The site posed a mixed chemical problem: a binder had to cover exposed aromatic and aliphatic side chains while accommodating the charged and hydroxyl-bearing residues around them. The target was a carrier domain-containing protein from Cyanophyceae, and the starting binder was a helical miniprotein of 72 residues. Every structure and binding outcome here came from computation, not measurement.

Target sequence: MDNFTIKEIESWLVSQLAEYLKVNSGEIEVSEPFARYIMDSSVAVSLTEKLGKWLGVELEPTLFWEYPTIAQVAQYLESFDCNLEDFAF

Starting binder: MSEEARRREIRRLIRHFERIERNMRANARRDAARVLRAGGPDAEREVARIYAESERFIASLLEYVVNRIRAA

Computed backbone of the complex, before any changes:
């Protein structure tokens, strides 16, 4: 079920980004700009697609350029998570 | 696919790129200003890193937009 808190979204993103970058999760900070990490467009788009599938929503592929930190993305997506229409059924 | 739908998508991509690019550059300038105000022995290096990282990430967005236009 797709009822996610900001902390759950942040933790998911930290884990996924660490996996893509081949670094320890402790090296990923939710307040650091994505620009700090070596992230090309294929990584950014792929991560956005995985995030959308995980949350059950369709996301703009430019998400990580528009909301340039994990914390900002999570805050934005929490409002979408509250809008999930299929939570009761 | 209709030609009108394709033109709308291209215009949307360009508007998104321009808006995001402006925001990213403004954020980089703000971060650089904060580093300069705080000072310290690494301030010049940190400012250079902020701008280099920002421009690299902006370039990746341009790459995405160009690829989307070519695919349309």

In the starting model, binder residues I20 and M24 on helix 1 and F57, S60 and L61 on helix 2 gathered around target W65. Binder Y64 lay against target V45, P61 and T62, and binder R19 formed a salt bridge with target E66. This design was the first baseline.

## Design 1: positions 53 and 63

The predicted verdict on E to D at both positions 53 and 63 was improved binding. On helix 2, D53 kept the glutamate's packing against target A35 and R36, while D63 turned a glancing contact with target S41 into a hydrogen bond. Shorter side chains may have placed the same charges more precisely, though neither substitution was tested alone. Both were carried forward.

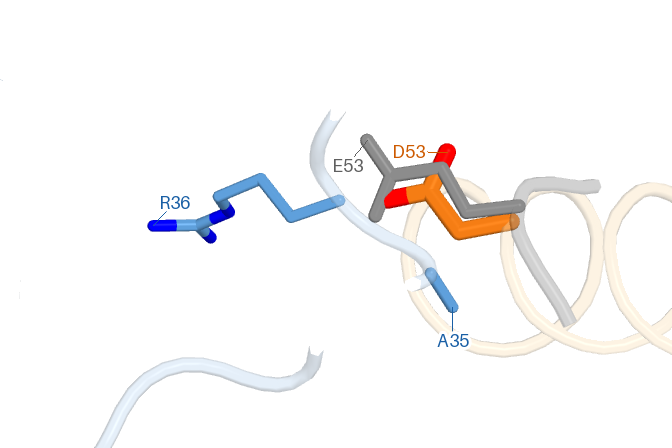
E to D at position 53 beside target A35 and R36, with the old side chain gray, the new one orange and target residues blue. Here and below, any dashes link polar atoms that lie close in one sampled model; the text follows the consensus of the predictions, so the two can differ.

## Design 2: position 12

Under R to K at position 12, predicted affinity for the target held steady. The helix 1 arginine had only grazed target E60, and lysine made no lasting contact, so there was apparently little to lose. The baseline stayed.

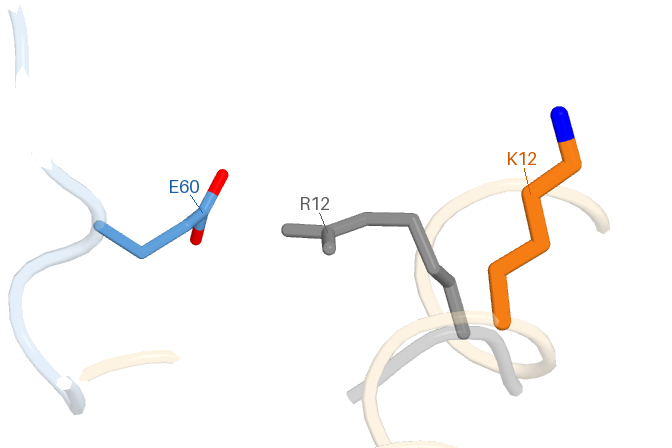
R to K at position 12, with target E60.

## Design 3: positions 54 and 57

With S to V at position 54 and F to L at position 57, modelled binding trailed the baseline by a wide margin. On helix 2, F57 had rested against target F34, A35, F64 and W65. Leucine kept a backbone hydrogen bond to target W65 and reached target P68, but lost both phenylalanines. V54 gave up a faint contact with target A35, and polar links to target T62 and R36 disappeared elsewhere. Lost aromatic packing was a plausible cause, although valine may have contributed. Neither substitution was kept.

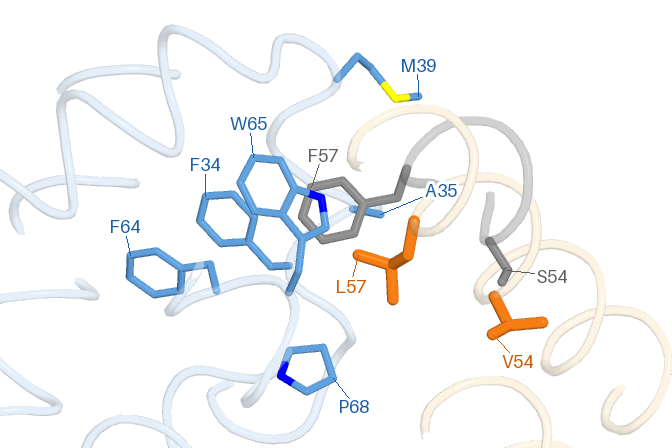
F to L at position 57 and S to V at position 54, with target F34, A35, F64 and W65.

## Design 4: positions 20, 46 and 57

For I to V at position 20, E to N at position 46 and F to R at position 57, the computed verdict was reduced binding. The smaller V20 retained target E66 but lost T62 and W65, neutral N46 gave up a salt bridge to target R36, and R57 packed only against target P68. The binder shifted, gaining helix 1 contacts with target E60 and E66 that apparently did not compensate. The baseline stood.

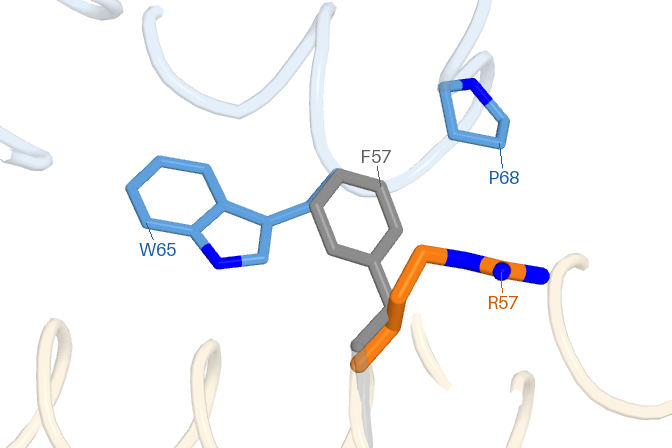
F to R at position 57 near target W65 and P68, with the old binder laid onto the new pose.

## Design 5: positions 24 and 61

Under M to F at position 24 and L to I at position 61, expected affinity went down sharply. Both original residues had touched target W65, one from each helix, and the variant could not be placed reliably on the target. A rigid ring or a branch nearer the backbone might have spoiled that fit, but there were no dependable contacts to judge by. Both were dropped.

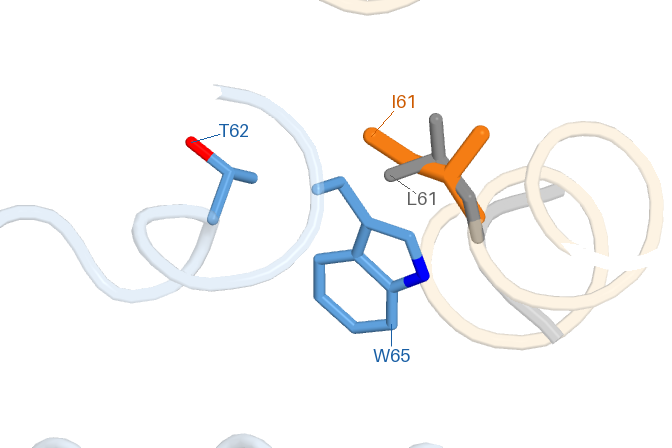
L to I at position 61, with target T62 and W65.

## Design 6: positions 16, 56 and 57

With H to L at position 16, R to I at position 56 and F to R at position 57, predicted binding fell far behind the baseline. The nonpolar L16 and I56 lost hydrogen bonds to target T62 and the target A35 backbone, respectively. R57 hydrogen-bonded to target W65 but no longer packed against the aromatic residues, and contacts with target R36 were lost elsewhere. Any of these losses could have mattered, and the design was set aside.

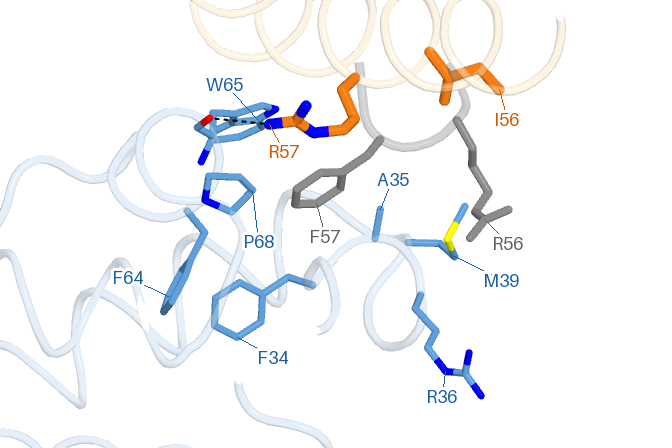
F to R at position 57 and R to I at position 56, with target F34, A35, R36, F64 and W65.

## Design 7: position 24

The modelled verdict on M to L at position 24 was improved binding. Leucine kept methionine's contact with target W65 and added target P68, while binder H16 gained packing against target E66. A compact, less flexible hydrophobic side chain probably suited this tryptophan and proline surface. L24 joined the baseline.

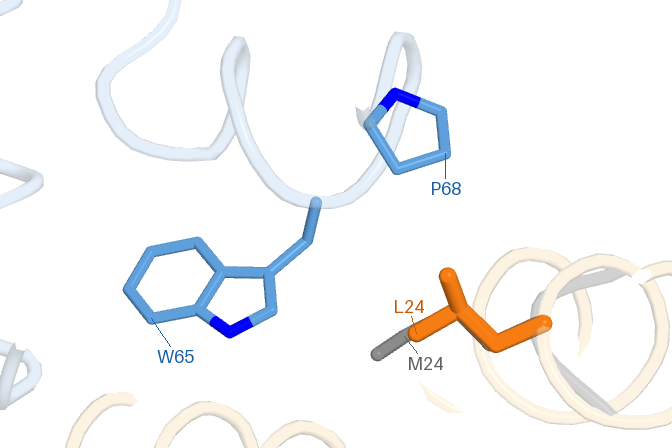
M to L at position 24, with target W65 and P68.

## Design 8: positions 52, 54 and 57

Under A to R at position 52, S to N at position 54 and F to Y at position 57, computed affinity held steady. Position 52 remained out of contact, and N54 brushed target A35 as serine had. Tyrosine preserved the ring's contacts and added packing against target F64, which F57 lacked in this baseline, plus a hydrogen bond to that residue's backbone. The extra contacts brought no evident net gain, and the baseline stayed.

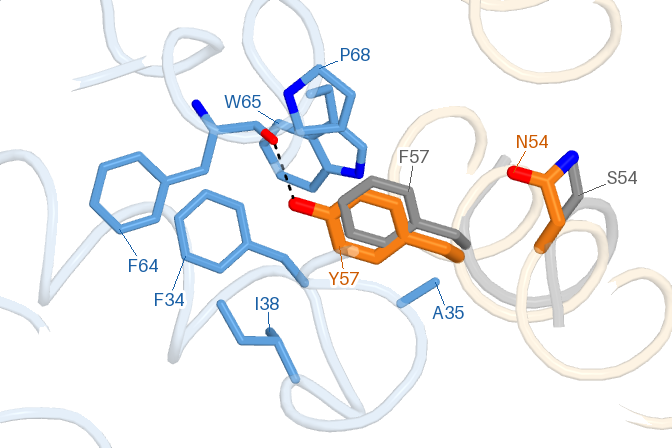
F to Y at position 57 and S to N at position 54, with target F34, A35, I38, F64 and W65.

## Design 9: positions 16, 54 and 57

With H to A at position 16, S to N at position 54 and F to Y at position 57, predicted binding surpassed the baseline. Y57 again packed against target F64 and bonded to its backbone, and N54 remained marginal. Alanine gave up the histidine's packing and hydrogen bonds with target T62 and E66, while binder Y64 gained contact with target W65.

This design differed from the previous one only in having alanine at positions 16 and 52. Removing the histidine may have let the helices settle better, but the contacts did not fully explain the gain. All three substitutions were carried forward.

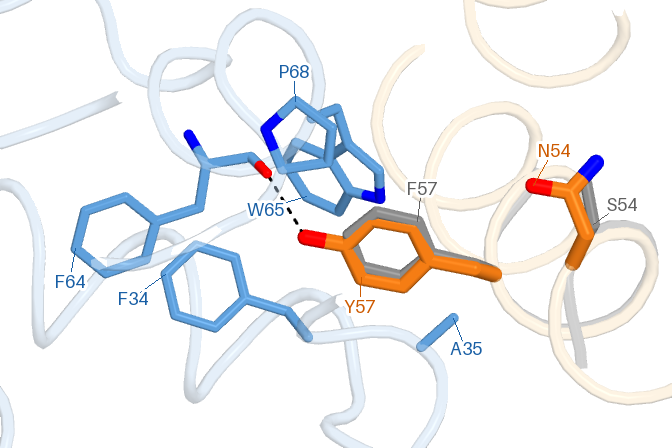
F to Y at position 57 and S to N at position 54, with target F34, A35, F64, W65 and P68.

## Design 10: positions 57 and 60

The predicted verdict on Y to E at position 57 with S to N at position 60 was greatly reduced binding. E57 formed hydrogen bonds with target A35 and W65 but lost target F34 and F64. N60 exchanged serine's bond to target W65 for one to the target M39 backbone. New hydrogen bonds seemingly could not offset replacing a ring with a charge in a nonpolar patch. Neither substitution was kept.

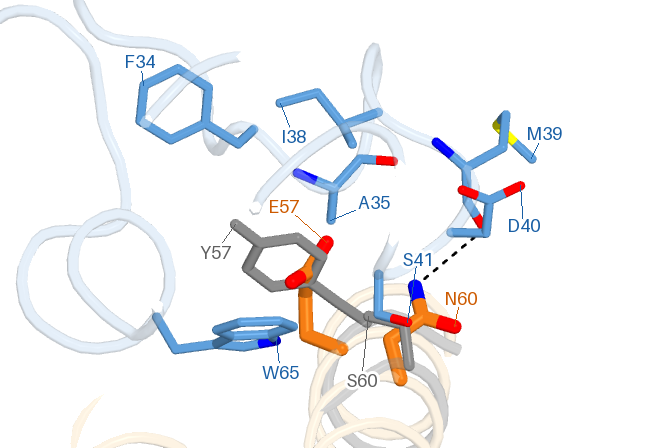
Y to E at position 57 and S to N at position 60, with target F34, A35, M39, D40 and W65.

## Design 11: positions 57 and 60

Under Y to N at position 57 and S to H at position 60, modelled affinity dropped steeply. The small, polar N57 only skimmed target W65 and P68, and H60 lay against target M39 without serine's hydrogen bond to the tryptophan. The aromatic patch was probably left poorly covered, although the two effects could not be separated. The baseline stood.

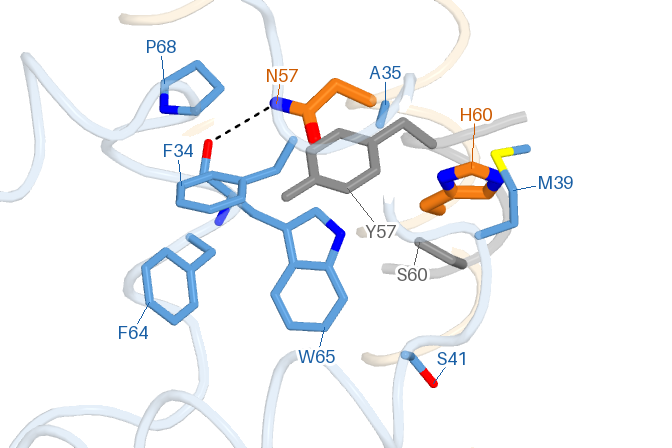
Y to N at position 57 and S to H at position 60, with target M39, F64, W65 and P68.

## Design 12: position 64

With Y to W at position 64, expected binding resembled that of the baseline. The larger ring on helix 2 still covered target V45, P61 and T62, although it lost target W65 and binder D63 lost its bond to target S41. This surface seemed to accept either aromatic residue. Tyrosine was retained.

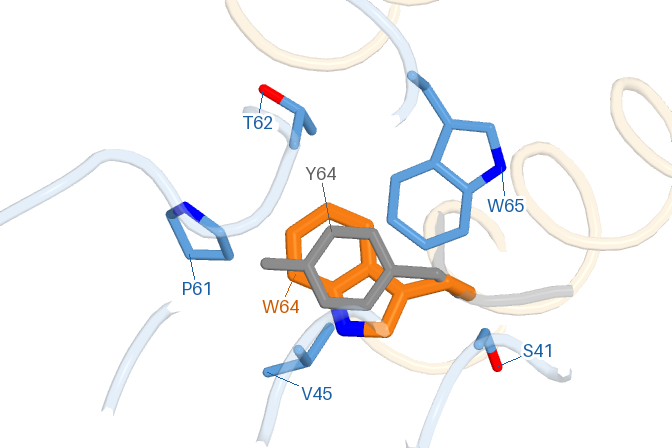
Y to W at position 64, with target S41, V45, P61, T62 and W65.

## Design 13: positions 56 and 57

For R to E at position 56 and Y to I at position 57, the computed verdict was much weaker binding. Position 56 had no stable contact before or after. Isoleucine lay against target P33 and P68 in place of all the tyrosine's partners, and binder E46 and R49 lost their hold on target R36. Hydrophobicity alone appeared insufficient at position 57, though the charge reversal could also have hurt against this acidic target. Both were discarded.

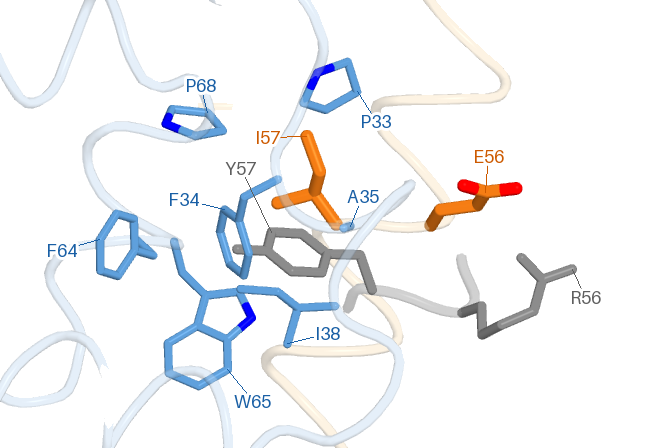
Y to I at position 57 and R to E at position 56, with target P33, F34, F64, W65 and P68.

## Design 14: positions 12 and 64

Under R to N at position 12 and Y to D at position 64, predicted affinity went down sharply. In this baseline R12 formed a salt bridge with target E60, which asparagine lost. D64 hydrogen-bonded to target S41 and W65 but abandoned target V45, P61 and T62. A small carboxylate was probably a poor match for that largely nonpolar surface, and the missing salt bridge may have added to the cost. The baseline stayed.

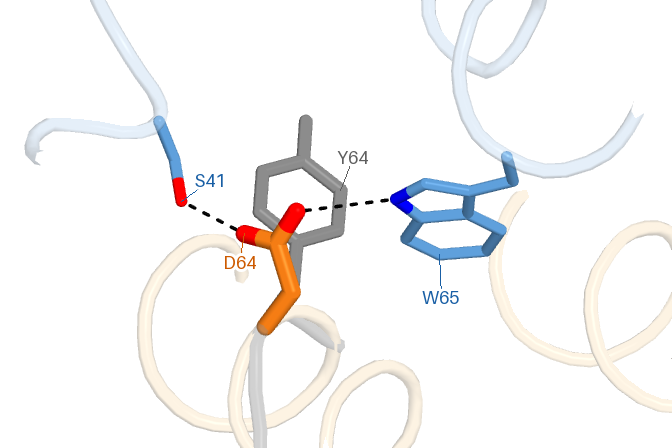
Y to D at position 64 near target S41 and W65, with the old binder laid onto the new pose.

## Design 15: position 61

With L to E at position 61, modelled binding lagged far behind the baseline. Leucine had rested on target W65, and the variant had no trustworthy bound arrangement. This single substitution suggested that a charge was poorly tolerated in the nonpolar middle of the interface. L61 was retained.

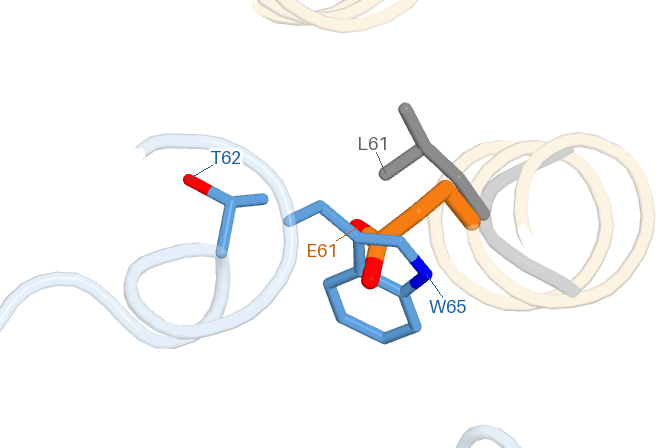
L to E at position 61 near target T62 and W65, with the variant laid onto the earlier design's pose.

## Design 16: position 57

The predicted verdict on Y to R at position 57 was greatly reduced binding. Tyrosine had joined target F34, A35, F64 and W65, whereas the arginine variant could not be positioned with confidence. With no accompanying substitution, this was the clearest sign that a flexible, charged side chain could not stand in for the ring. Y57 stayed.

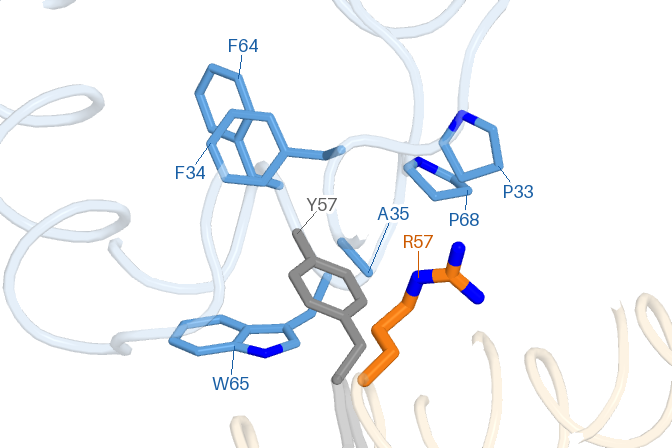
Y to R at position 57, with target F34, A35, F64 and W65.

## Design 17: positions 46 and 50

Under E to L at position 46 and I to M at position 50, computed affinity was essentially unchanged. Neither new helix 2 residue engaged the target, so the E46 salt bridge and the faint I50 contact, both with target R36, were lost. That peripheral ion pair probably contributed little, as is common where water competes for the charges. The baseline was kept.

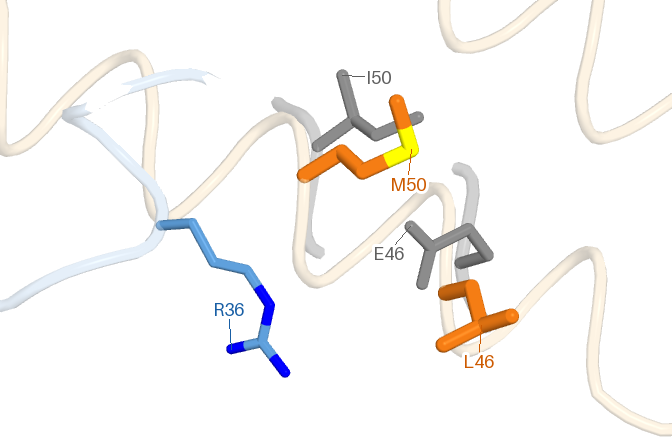
E to L at position 46 and I to M at position 50, with target R36.

## Design 18: positions 19 and 64

With R to N at position 19 and Y to L at position 64, predicted binding trailed the baseline. N19 lost the salt bridge to target E66. L64 kept target P61, T62 and W65 but touched S41 instead of V45. Either the lost charge or the smaller side chain could have been responsible, and a new salt bridge from binder R68 to target E60 apparently did not make up for it. Neither substitution was kept.

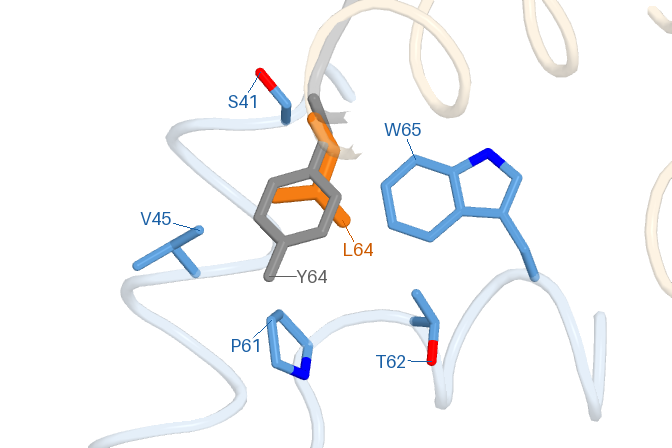
Y to L at position 64, with target S41, V45, P61, T62 and W65.

## What the predictions favored

Design 9 was the best overall, with predicted binding far better than the start. It carried H to A at position 16, M to L at position 24, E to D at positions 53 and 63, S to N at position 54 and F to Y at position 57.

Final binder: MSEEARRREIRRLIRAFERIERNLRANARRDAARVLRAGGPDAEREVARIYADNERYIASLLDYVVNRIRAA

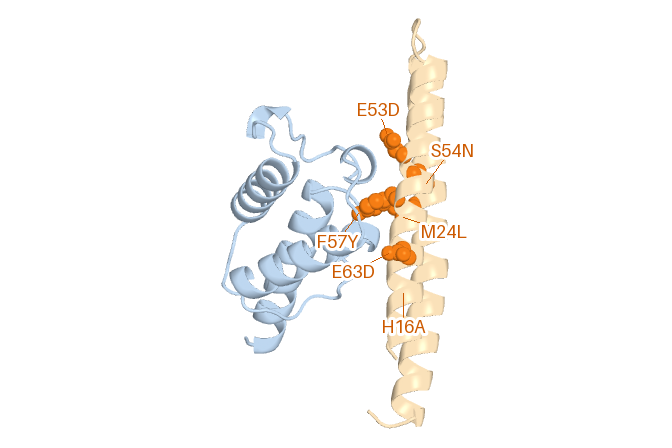
The final complex, with the target pale blue, the binder pale orange and side chains that differ from the start as orange spheres.

The predictions favored close nonpolar packing around target W65, anchored by an aromatic ring at binder position 57 against target F34, A35 and F64. Phenylalanine and tyrosine both served, with tyrosine adding a hydrogen bond to the target backbone. Leucine was favored at binder positions 24 and 61, and tyrosine or tryptophan at position 64 over target V45, P61 and T62. Binder I20 and the small, hydrogen-bonding S60 completed this core, though neither was tested alone.

At the rim, the favored binder had aspartates at positions 53 and 63, alanine at position 16, and R12 and R19 facing target E60 and E66. Their individual contributions remained uncertain, and the salt bridge from binder E46 looked dispensable. The predictions argued against a negative charge at position 61 and against aliphatic, small polar or charged replacements for the rings at positions 57 and 64, even when those replacements made new hydrogen bonds.